The target is a YCII-related domain-containing protein from Cladophialophora, or possibly one domain of it.

Target sequence (residues unprefixed below): MASSISEYLVVIPDFANVPPEVRAEARPIHLREIQPLVDAKVVVMGGALLSRVPQPGEPPAVNGSVMMVQMESADAVRQRLESDVYHKKAIWDLDKAQIILIKCGFRTPL

Starting antibody Fv (heavy chain H:, light chain L:, each numbered sequentially): VH: EVQLVESGGGLVQPGGSLRLSCAASGFTFRKYRMHWVRQAPGKGLEWVASIWAYDGDTSYADSVKGRFTISADTSKNTAYLQMNSLRAEDTAVYYCARNLYNEDTGYYSPALGYWGQGTLVTVSS VL: DIQMTQSPSSLSASVGDRVTITCRASQSIFSELAWYQQKPGKAPKLLIYSASYLQSGVPSRFSGSRSGTDFTLTISSLQPEDFATYYCQQGLDYPRTFGQGTKVEIK

Structure prediction before any mutation:
């Protein structure tokens, strides 16, 4: 019996005052763990939340994460977020996360 | 001003040992990952090892694993590369480097934003 | 290990030319790609980080772009001081790996 798959836009703010070096050192682990989900098309879009529009040449001011996820339920999505290194290292404030049911109309590649 | 100054290079016979030092200044040493990158004469860049002084996490290139040890002394703001069982192919200029960090935006990159001048290690019989 | 295949290995160009250097990753590295410039006898200098962000103090004639696992460094109008060797480096995983280098020479 096939499970029904839904699409979720996931918006996750960081905790205030996360040391940037803690986030940066966790990022390779996060990306390595998410890669199989990208390959399996479970995660179909991912990126960073920015606190402001960067000026030309300015690096981004990151304060969270965004993903588009295809899973059987919002609870399944939340369980995956709780296993992530960004949760384990107290980077993501999951109490403020939004897991929003959507229907994707189109996506273009990077 | 961020400064990295390598020292300890020299001439050594195969099978010998050397210890390189990277004296750091102008930043909070324990916050950053330090790297060693080497370049053999006339050749490209080869990453060798890294350490995050905060928790002592290390990583090594396969070519040096088991022979080289990276360490850090936060009280002296200094990273070290202990090189044992040296081989002719270890002959290179050894650079220490630090990750890029923009304090104005809080952006921390795995790119190597700051480099020392390098120290030459020559391994020959 | 993630291999970085850089091309060309060398090129000859004139002042004012548009120069393009390519680097391909053996697997996805997202945007974790840096470009460095190195002149003889000097340490490398960071030009571009995160595939497309210009390091402070680097002239705007330098730019970087990404298409999948293909990364491009472009010099829009080559200057005399740009004759150097250029390296890409992936920053996603350990061991960190560099491309083999591209020597840009005067024609």
């Amino acid at each position: 019996m096939a499970s029904s798959i839904s699409e979720y836009l996931v918006v996750i703010p960081d905790f205030a005052n996360v040391p940037p070096e803690v986030r940066a050192e966790a990022r390779p682990i996060h990306l390595r763990e998410i890669q199989p989900l990208v390959d399996a098309k479970v995660v179909v879009m991912g990126g960073a939340l920015l606190s402001r529009v960067p000026q030309p040449g300015e690096p981004p001011a990151v304060n969270g994460s965004v993903m588009m996820v295809q899973m059987e339920s919002a609870d399944a999505v939340r369980q995956r977020l709780e296993s992530d290194v960004y949760h384990k290292k107290a980077i993501w404030d999951l109490d403020k996360a939004q897991i929003i049911l959507i229907k994707c109309g189109f996506r273009t590649p990077l | 001003e961020v400064q990295l100054v390598e020292s300890g290079g020299g001439l050594v016979q195969p099978g010998g040992s050397l210890r390189l030092s990277c004296a750091a200044s102008g930043f909070t040493f324990r916050k950053y990952r330090m790297h060693w990158v080497r370049q053999a004469p006339g050749k490209g860049l080869e990453w060798v090892a890294s350490i995050w002084a905060y928790d002592g996490d290390t990583s090594y290139a396969d070519s040096v694993k088991g022979r080289f040890t990276i360490s850090a002394d936060t009280s002296k703001n200094t990273a070290y590369l202990q090189m044992n069982s040296l081989r002719a192919e270890d002959t290179a200029v050894y650079y220490c480097a630090r990750n890029l960090y923009n304090e104005d935006t809080g952006y921390y990159s795995p790119a190597l934003g700051y480099w020392g001048q390098g120290t030459l290690v020559t391994v020959s019989s | 290990d993630i291999q970085m295949t850089q091309s060309p290995s060398s090129l000859s160009a004139s002042v004012g030319d548009r120069v393009t250097i390519t680097c391909r990753a053996s697997q996805s590295i997202f945007s974790e790609l840096a470009w460095y410039q190195q002149k003889p006898g000097k340490a490398p200098k960071l030009l571009i980080y995160s595939a497309s962000y210009l390091q402070s103090g680097v002239p705007s004639r330098f730019s970087g772009s990404r298409s999948g696992t293909d990364f491009t460094l472009t010099i829009s109008s080559l200057q005399p001081e740009d004759f150097a060797t250029y390296y890409c480096q992936q920053g996603l995983d350990y061991p960190r790996t560099f491309g083999q280098g591209t020597k840009v020479e005067i024609k």

However plausible, the structures and binding effects described here are all computed, not measured.

## Mutant 1

H:Lys31Asn/H:Tyr108Lys alters two contacts with a target helix: H:Lys31 in CDR-H1 rests against Glu21, and H:Tyr108 in CDR-H3 against Ala24. The mutant underperforms the starting design in silico, so the start remains the reference. No reliable pose emerges. Losing the ring over Ala24 or the positive charge near Glu21 could be responsible.

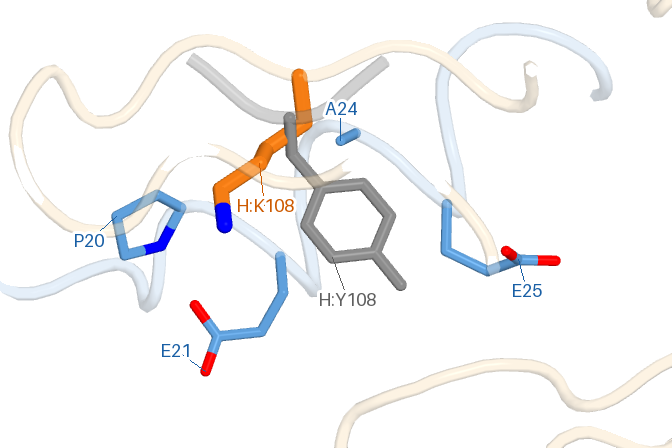
H:Tyr108Lys near Pro20, Glu21, Ala24 and Glu25, with the old side chain gray, the new one orange and target residues blue, as in all close-ups. Dashes in these pictures mark polar contacts in a single prediction; the text counts only contacts that most of the models share.

## Mutant 2

L:Glu32Tyr replaces a CDR-L1 residue that forms a salt bridge with Arg27 and touches Leu31. In silico it outperforms the reference by a wide margin and becomes the new reference.

The tyrosine hydrogen-bonds to Arg27 and packs against Pro28. The pose shifts: H:Lys31 gains a salt bridge with Glu21, H:Tyr108 reaches Glu25 and L:Tyr53 reaches Gly57, while contacts with Pro60 and between L:Leu92 and Leu31 disappear. Tyrosine probably suits this spot because it keeps a polar link to the arginine while covering the proline.

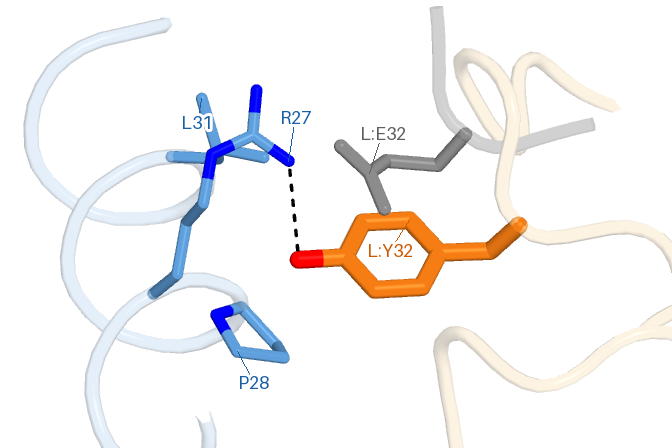
L:Glu32Tyr beside Arg27, Pro28 and Leu31.

## Mutant 3

H:Arg30Ser/H:Asn102Leu/L:Tyr32Glu changes two heavy-chain residues with no consistent target contact and removes the tyrosine from Arg27 and Pro28. It underperforms heavily in silico. H:Ser30 makes no lasting contact, H:Leu102 meets Pro59 and L:Leu92 regains Leu31. L:Glu32 restores the salt bridge but leaves Pro28. Given mutant 2, that reversal is the likeliest cause.

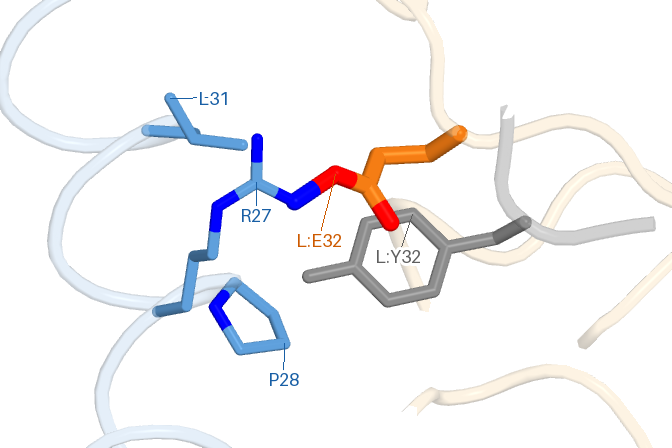
L:Tyr32Glu beside Arg27, Pro28 and Leu31.

## Mutant 4

L:Phe30Ser shrinks the CDR-L1 side chain lying against Leu31. This single change is enough to underperform badly in silico, and it leaves no dependable pose. A small polar serine presumably cannot replace the ring's hydrophobic cover on the leucine.

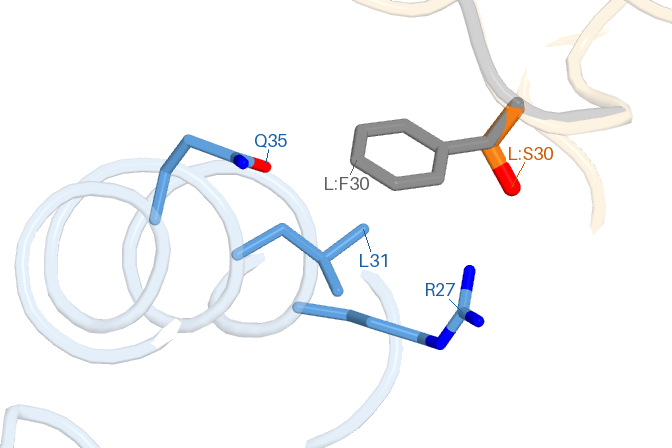
L:Phe30Ser laid onto the reference pose, near Arg27, Leu31 and Gln35.

## Mutant 5

H:Trp52Tyr/H:Tyr101Phe swaps two aromatics: H:Trp52 in CDR-H2 spans Glu21 and Glu25, and H:Tyr101 in CDR-H3 sits on Pro20. Conservative as it looks, the pair greatly underperforms in silico. The binder cannot be placed with confidence. Tyrosine may cover less of the helix than the broad indole does, though the changes are not separated here.

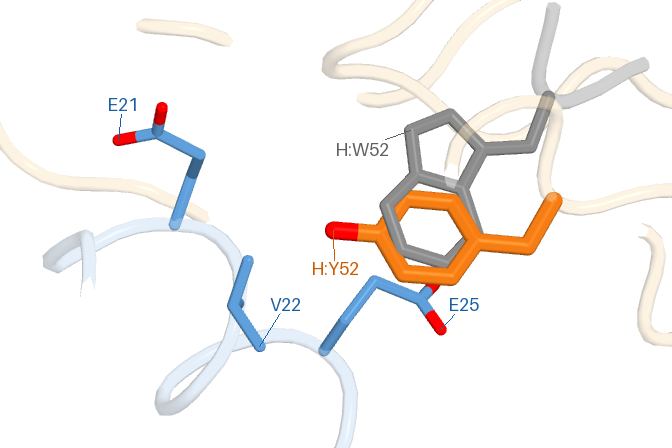
H:Trp52Tyr beside Glu21, Val22 and Glu25.

## Mutant 6

H:Gly106Val adds a side chain where CDR-H3 only grazes Pro20. The result underperforms sharply in silico and has no trustworthy pose. The slight original contact does not explain so large a loss.

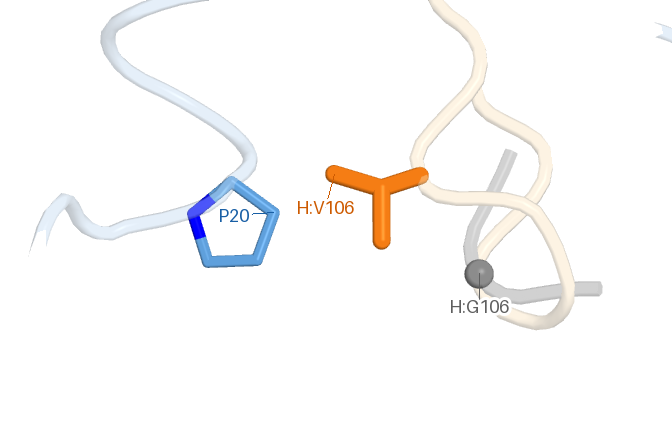
H:Gly106Val next to Pro20.

## Mutant 7

H:Trp52His/H:Tyr54Leu/L:Tyr32Trp replaces the indole on Glu21 and Glu25, a CDR-H2 tyrosine brushing Val22, and the tyrosine on Arg27 and Pro28. In silico, the mutant underperforms by a large margin. Its placement is uncertain. Histidine offers less surface than tryptophan, and L:Trp32 lacks a hydroxyl to accept a hydrogen bond from Arg27, so several causes are plausible.

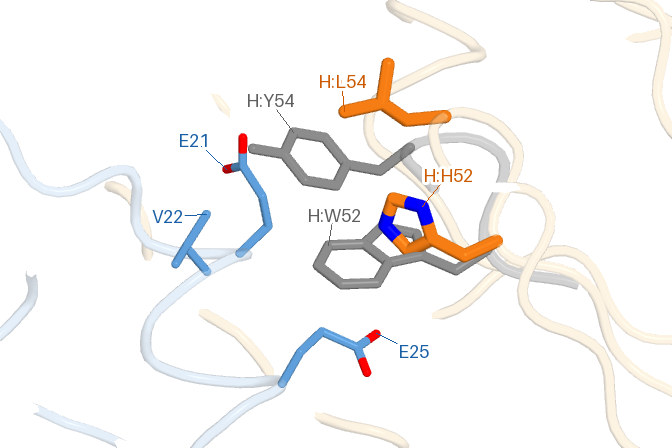
H:Trp52His/H:Tyr54Leu laid onto the reference pose, near Glu21, Val22 and Glu25.

## Mutant 8

H:Gly106Thr/L:Tyr32Trp/L:Tyr49Phe changes the glycine skimming Pro20, the tyrosine on Arg27 and Pro28, and a framework tyrosine against Pro59. Together these underperform severely in silico, with no convincing pose. L:Tyr32Trp is shared with mutant 7, which makes it a suspect, but it is never tested alone.

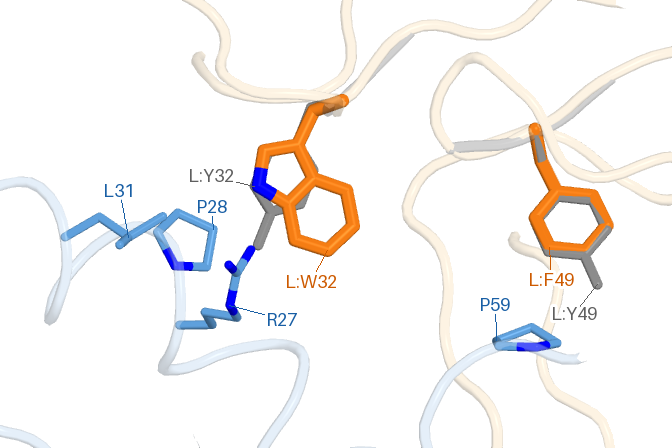
L:Tyr32Trp/L:Tyr49Phe laid onto the reference pose, near Arg27, Pro28, Leu31 and Pro59.

## Mutant 9

H:Arg33Tyr/H:Tyr107Ile replaces the CDR-H1 arginine that packs and pairs its charge with Glu25, along with a CDR-H3 ring on Pro59. The mutant underperforms the reference markedly in silico. No firm pose is found. Neutral tyrosine cannot keep the salt bridge, and isoleucine may fit the proline less well than a flat ring.

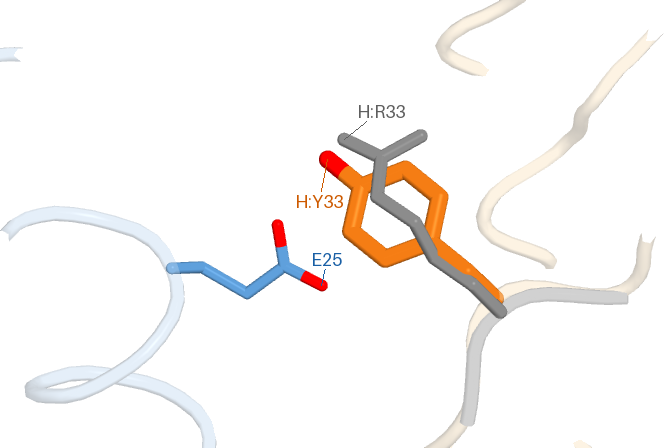
H:Arg33Tyr laid onto the reference pose, near Glu25.

## Mutant 10

H:Arg33Tyr/L:Tyr53Val combines the same change at the Glu25 salt bridge with one in CDR-L2, where L:Tyr53 lies along the target loop at Gly57, Glu58 and Pro59. This pairing also underperforms greatly in silico and lacks a reliable pose. The repeated loss points toward H:Arg33, although valine is probably also too short to span the loop.

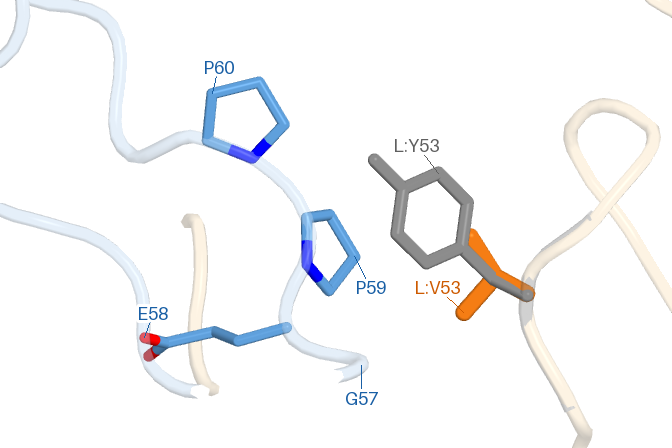
L:Tyr53Val laid onto the reference pose, near Gly57, Glu58, Pro59 and Pro60.

## Mutant 11

L:Leu92Phe enlarges a CDR-L3 residue that touches Pro28. It roughly matches the reference in silico and is not carried forward.

The ring covers Pro28, Leu31 and Arg32, with a backbone hydrogen bond to Arg32. H:Trp52 adds Val22 and L:Asp93 packs against Arg32, but the salt bridge from H:Lys31 to Glu21 and the contact of L:Tyr49 with Pro59 are lost. Gains and losses may cancel.

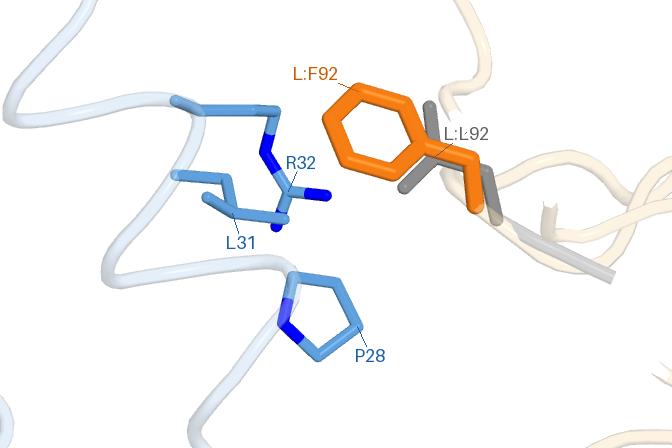
L:Leu92Phe beside Pro28, Leu31 and Arg32.

## Mutant 12

H:Leu100Gly/L:Leu92Tyr removes a CDR-H3 side chain with no persistent target contact and again replaces the leucine on Pro28. The pair outperforms the reference in silico, and both changes are kept.

L:Tyr92 makes the same contacts as the phenylalanine did, and H:Trp52 and L:Asp93 make the same gains. H:Gly100 has no steady contact, but H:Asn99 now hydrogen-bonds to Glu25, while H:Tyr101 eases away from Pro20. Glycine may let the loop settle differently, or the added hydroxyl may help; the credit cannot be divided.

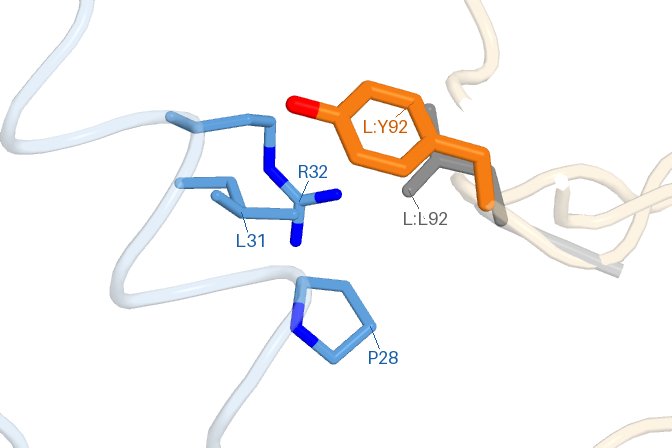
L:Leu92Tyr beside Pro28, Leu31 and Arg32.

## Mutant 13

L:Phe30Asp/L:Tyr53Phe puts a charge in place of the ring on Leu31 and removes the hydroxyl from the tyrosine along Gly57, Glu58 and Pro59. Against the updated reference it underperforms heavily in silico, and its pose is unresolved. As in mutant 4, losing hydrophobic cover on Leu31 is a likely cause. The hydroxyl's role remains open.

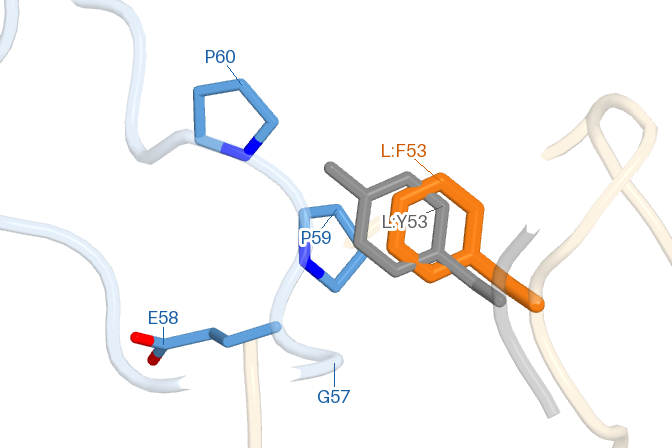
L:Tyr53Phe beside Gly57, Glu58, Pro59 and Pro60.

## Mutant 14

H:Lys31Asn/H:Tyr101Trp/L:Phe30Thr alters the lysine on Glu21, the tyrosine now just brushing Pro20, and the phenylalanine on Leu31. In silico the combination underperforms by a long way.

The pose moves. H:Asn31 meets Pro19, Glu21 and Val22, hydrogen-bonding to Glu21, and H:Trp101 covers Pro20, Glu21 and Ala24. H:Tyr32 reaches Glu21, while H:Trp52 and H:Tyr54 reach Lys89. However, L:Thr30 has no stable contact, H:Trp52 and H:Tyr108 leave Glu21, and L:Tyr53 leaves Gly57. The new contacts apparently cannot make up for those surrendered, again including the one on Leu31.

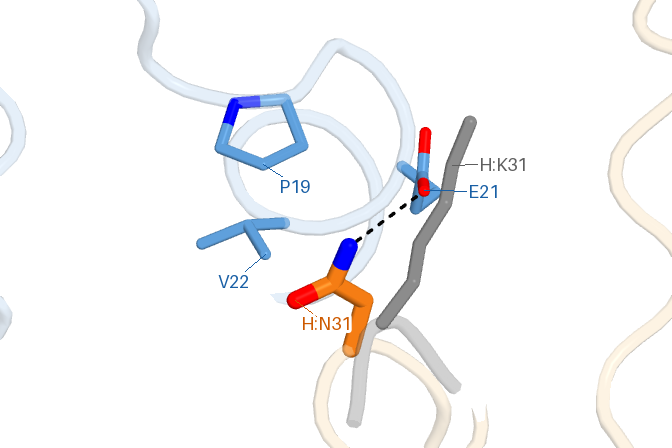
H:Lys31Asn near Pro19, Glu21 and Val22, with the old binder laid onto the new pose.

## Mutant 15

H:Tyr101Phe/H:Thr105Tyr/L:Ser31Asp changes the tyrosine grazing Pro20, a CDR-H3 threonine against Glu58, and a CDR-L1 serine with no regular target contact. This mutant outperforms the reference in silico and takes its place.

H:Phe101 packs on Pro20, H:Tyr105 extends over Glu58 and Pro59, and L:Asp31 forms a salt bridge with Arg27. Rings suit proline surfaces, and Arg27 gains an acidic partner without giving up L:Tyr32, so any of the changes may contribute. The presence of H:Phe101 here also turns suspicion in mutant 5 toward H:Trp52Tyr.

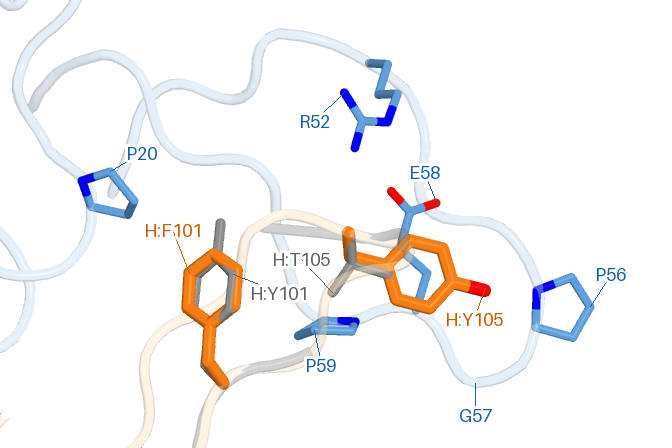
H:Thr105Tyr/H:Tyr101Phe near Pro20, Arg52 and the loop from Pro56 to Pro59.

## Mutant 16

H:Trp52Lys/H:Tyr108Arg/L:Asp93Tyr replaces well-connected residues. H:Trp52 covers Glu21, Val22 and Glu25; H:Tyr108 lies over Pro20, Glu21, Ala24 and Glu25, hydrogen-bonding to the last; and L:Asp93 packs and forms a salt bridge with Arg32. The mutant underperforms drastically in silico, with no credible pose. Positive charges might seem to suit the glutamates, but flexible side chains probably cannot replace the rings' packing, and Arg32 loses its acidic partner too.

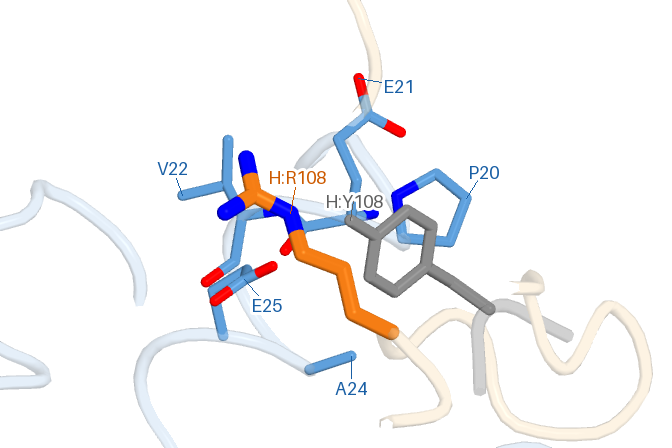
H:Tyr108Arg laid onto the reference pose, near Pro20, Glu21, Val22, Ala24 and Glu25.

## Mutant 17

H:Gly106Thr, now alone, replaces the glycine at the edge of Pro20. In silico it is about level with the reference, which stays. Threonine packs against Pro20 for no clear gain. The position can therefore hold a branched side chain, and size alone does not explain mutant 6; polarity or the different background may matter.

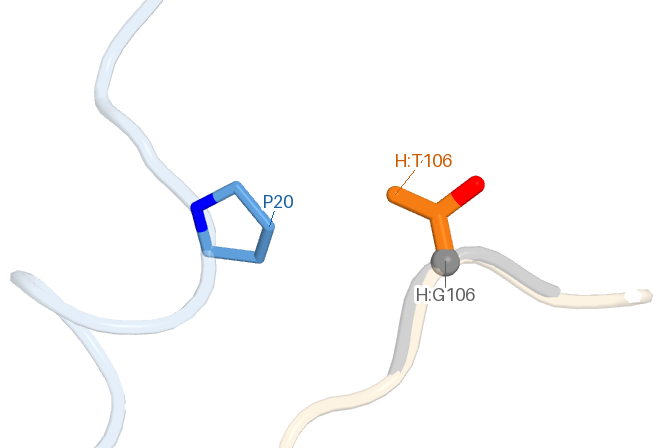
H:Gly106Thr next to Pro20.

## The final design and what the target wants

The best design is mutant 15, which carries H:Leu100Gly/H:Tyr101Phe/H:Thr105Tyr/L:Ser31Asp/L:Glu32Tyr/L:Leu92Tyr. It far outperforms the start in silico, and its interface is predicted with confidence.

Final sequence: VH: EVQLVESGGGLVQPGGSLRLSCAASGFTFRKYRMHWVRQAPGKGLEWVASIWAYDGDTSYADSVKGRFTISADTSKNTAYLQMNSLRAEDTAVYYCARNGFNEDYGYYSPALGYWGQGTLVTVSS VL: DIQMTQSPSSLSASVGDRVTITCRASQSIFDYLAWYQQKPGKAPKLLIYSASYLQSGVPSRFSGSRSGTDFTLTISSLQPEDFATYYCQQGYDYPRTFGQGTKVEIK

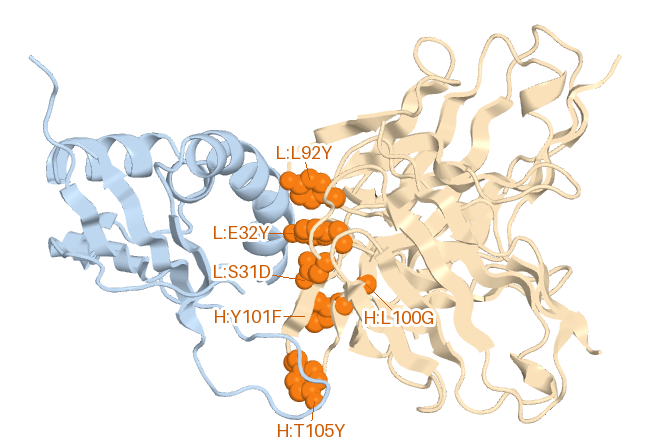
The final complex, with the target pale blue, the binder pale orange and side chains that differ from the start as orange spheres.

The predictions favor aromatic cover on the target's prolines and aliphatic side chains, with complementary charges alongside. Around Arg27, Pro28 and Leu31, the best evidence, from single changes, supports tyrosine at L:32 and phenylalanine at L:30. L:Asp31 pairs with Arg27, L:Asp93 pairs with Arg32, and L:Tyr92 spans Pro28, Leu31 and Arg32, although a ring there gives no clear gain by itself as phenylalanine.

From Pro20 to Glu25, the predictions favor large rings at H:Trp52 and H:Tyr108, with H:Phe101 on Pro20, H:Lys31 against Glu21, and H:Arg33 and H:Asn99 engaging Glu25. The loop from Gly57 to Pro59 is covered by L:Tyr53, H:Tyr105 and H:Tyr107. Support for these positions comes from modelled contacts and combined changes, so their individual weight is less certain.

The predictions disfavor small or polar residues at L:30, glutamate at L:32 and valine at H:106. More tentatively, they argue against tryptophan at L:32, removing the charge at H:33, and trading the rings at H:52 and H:108 for smaller or basic side chains. Extra contacts alone do not ensure better predicted binding; the designs that fare best add them while keeping this aromatic core and the salt bridges to Glu25 and Arg32.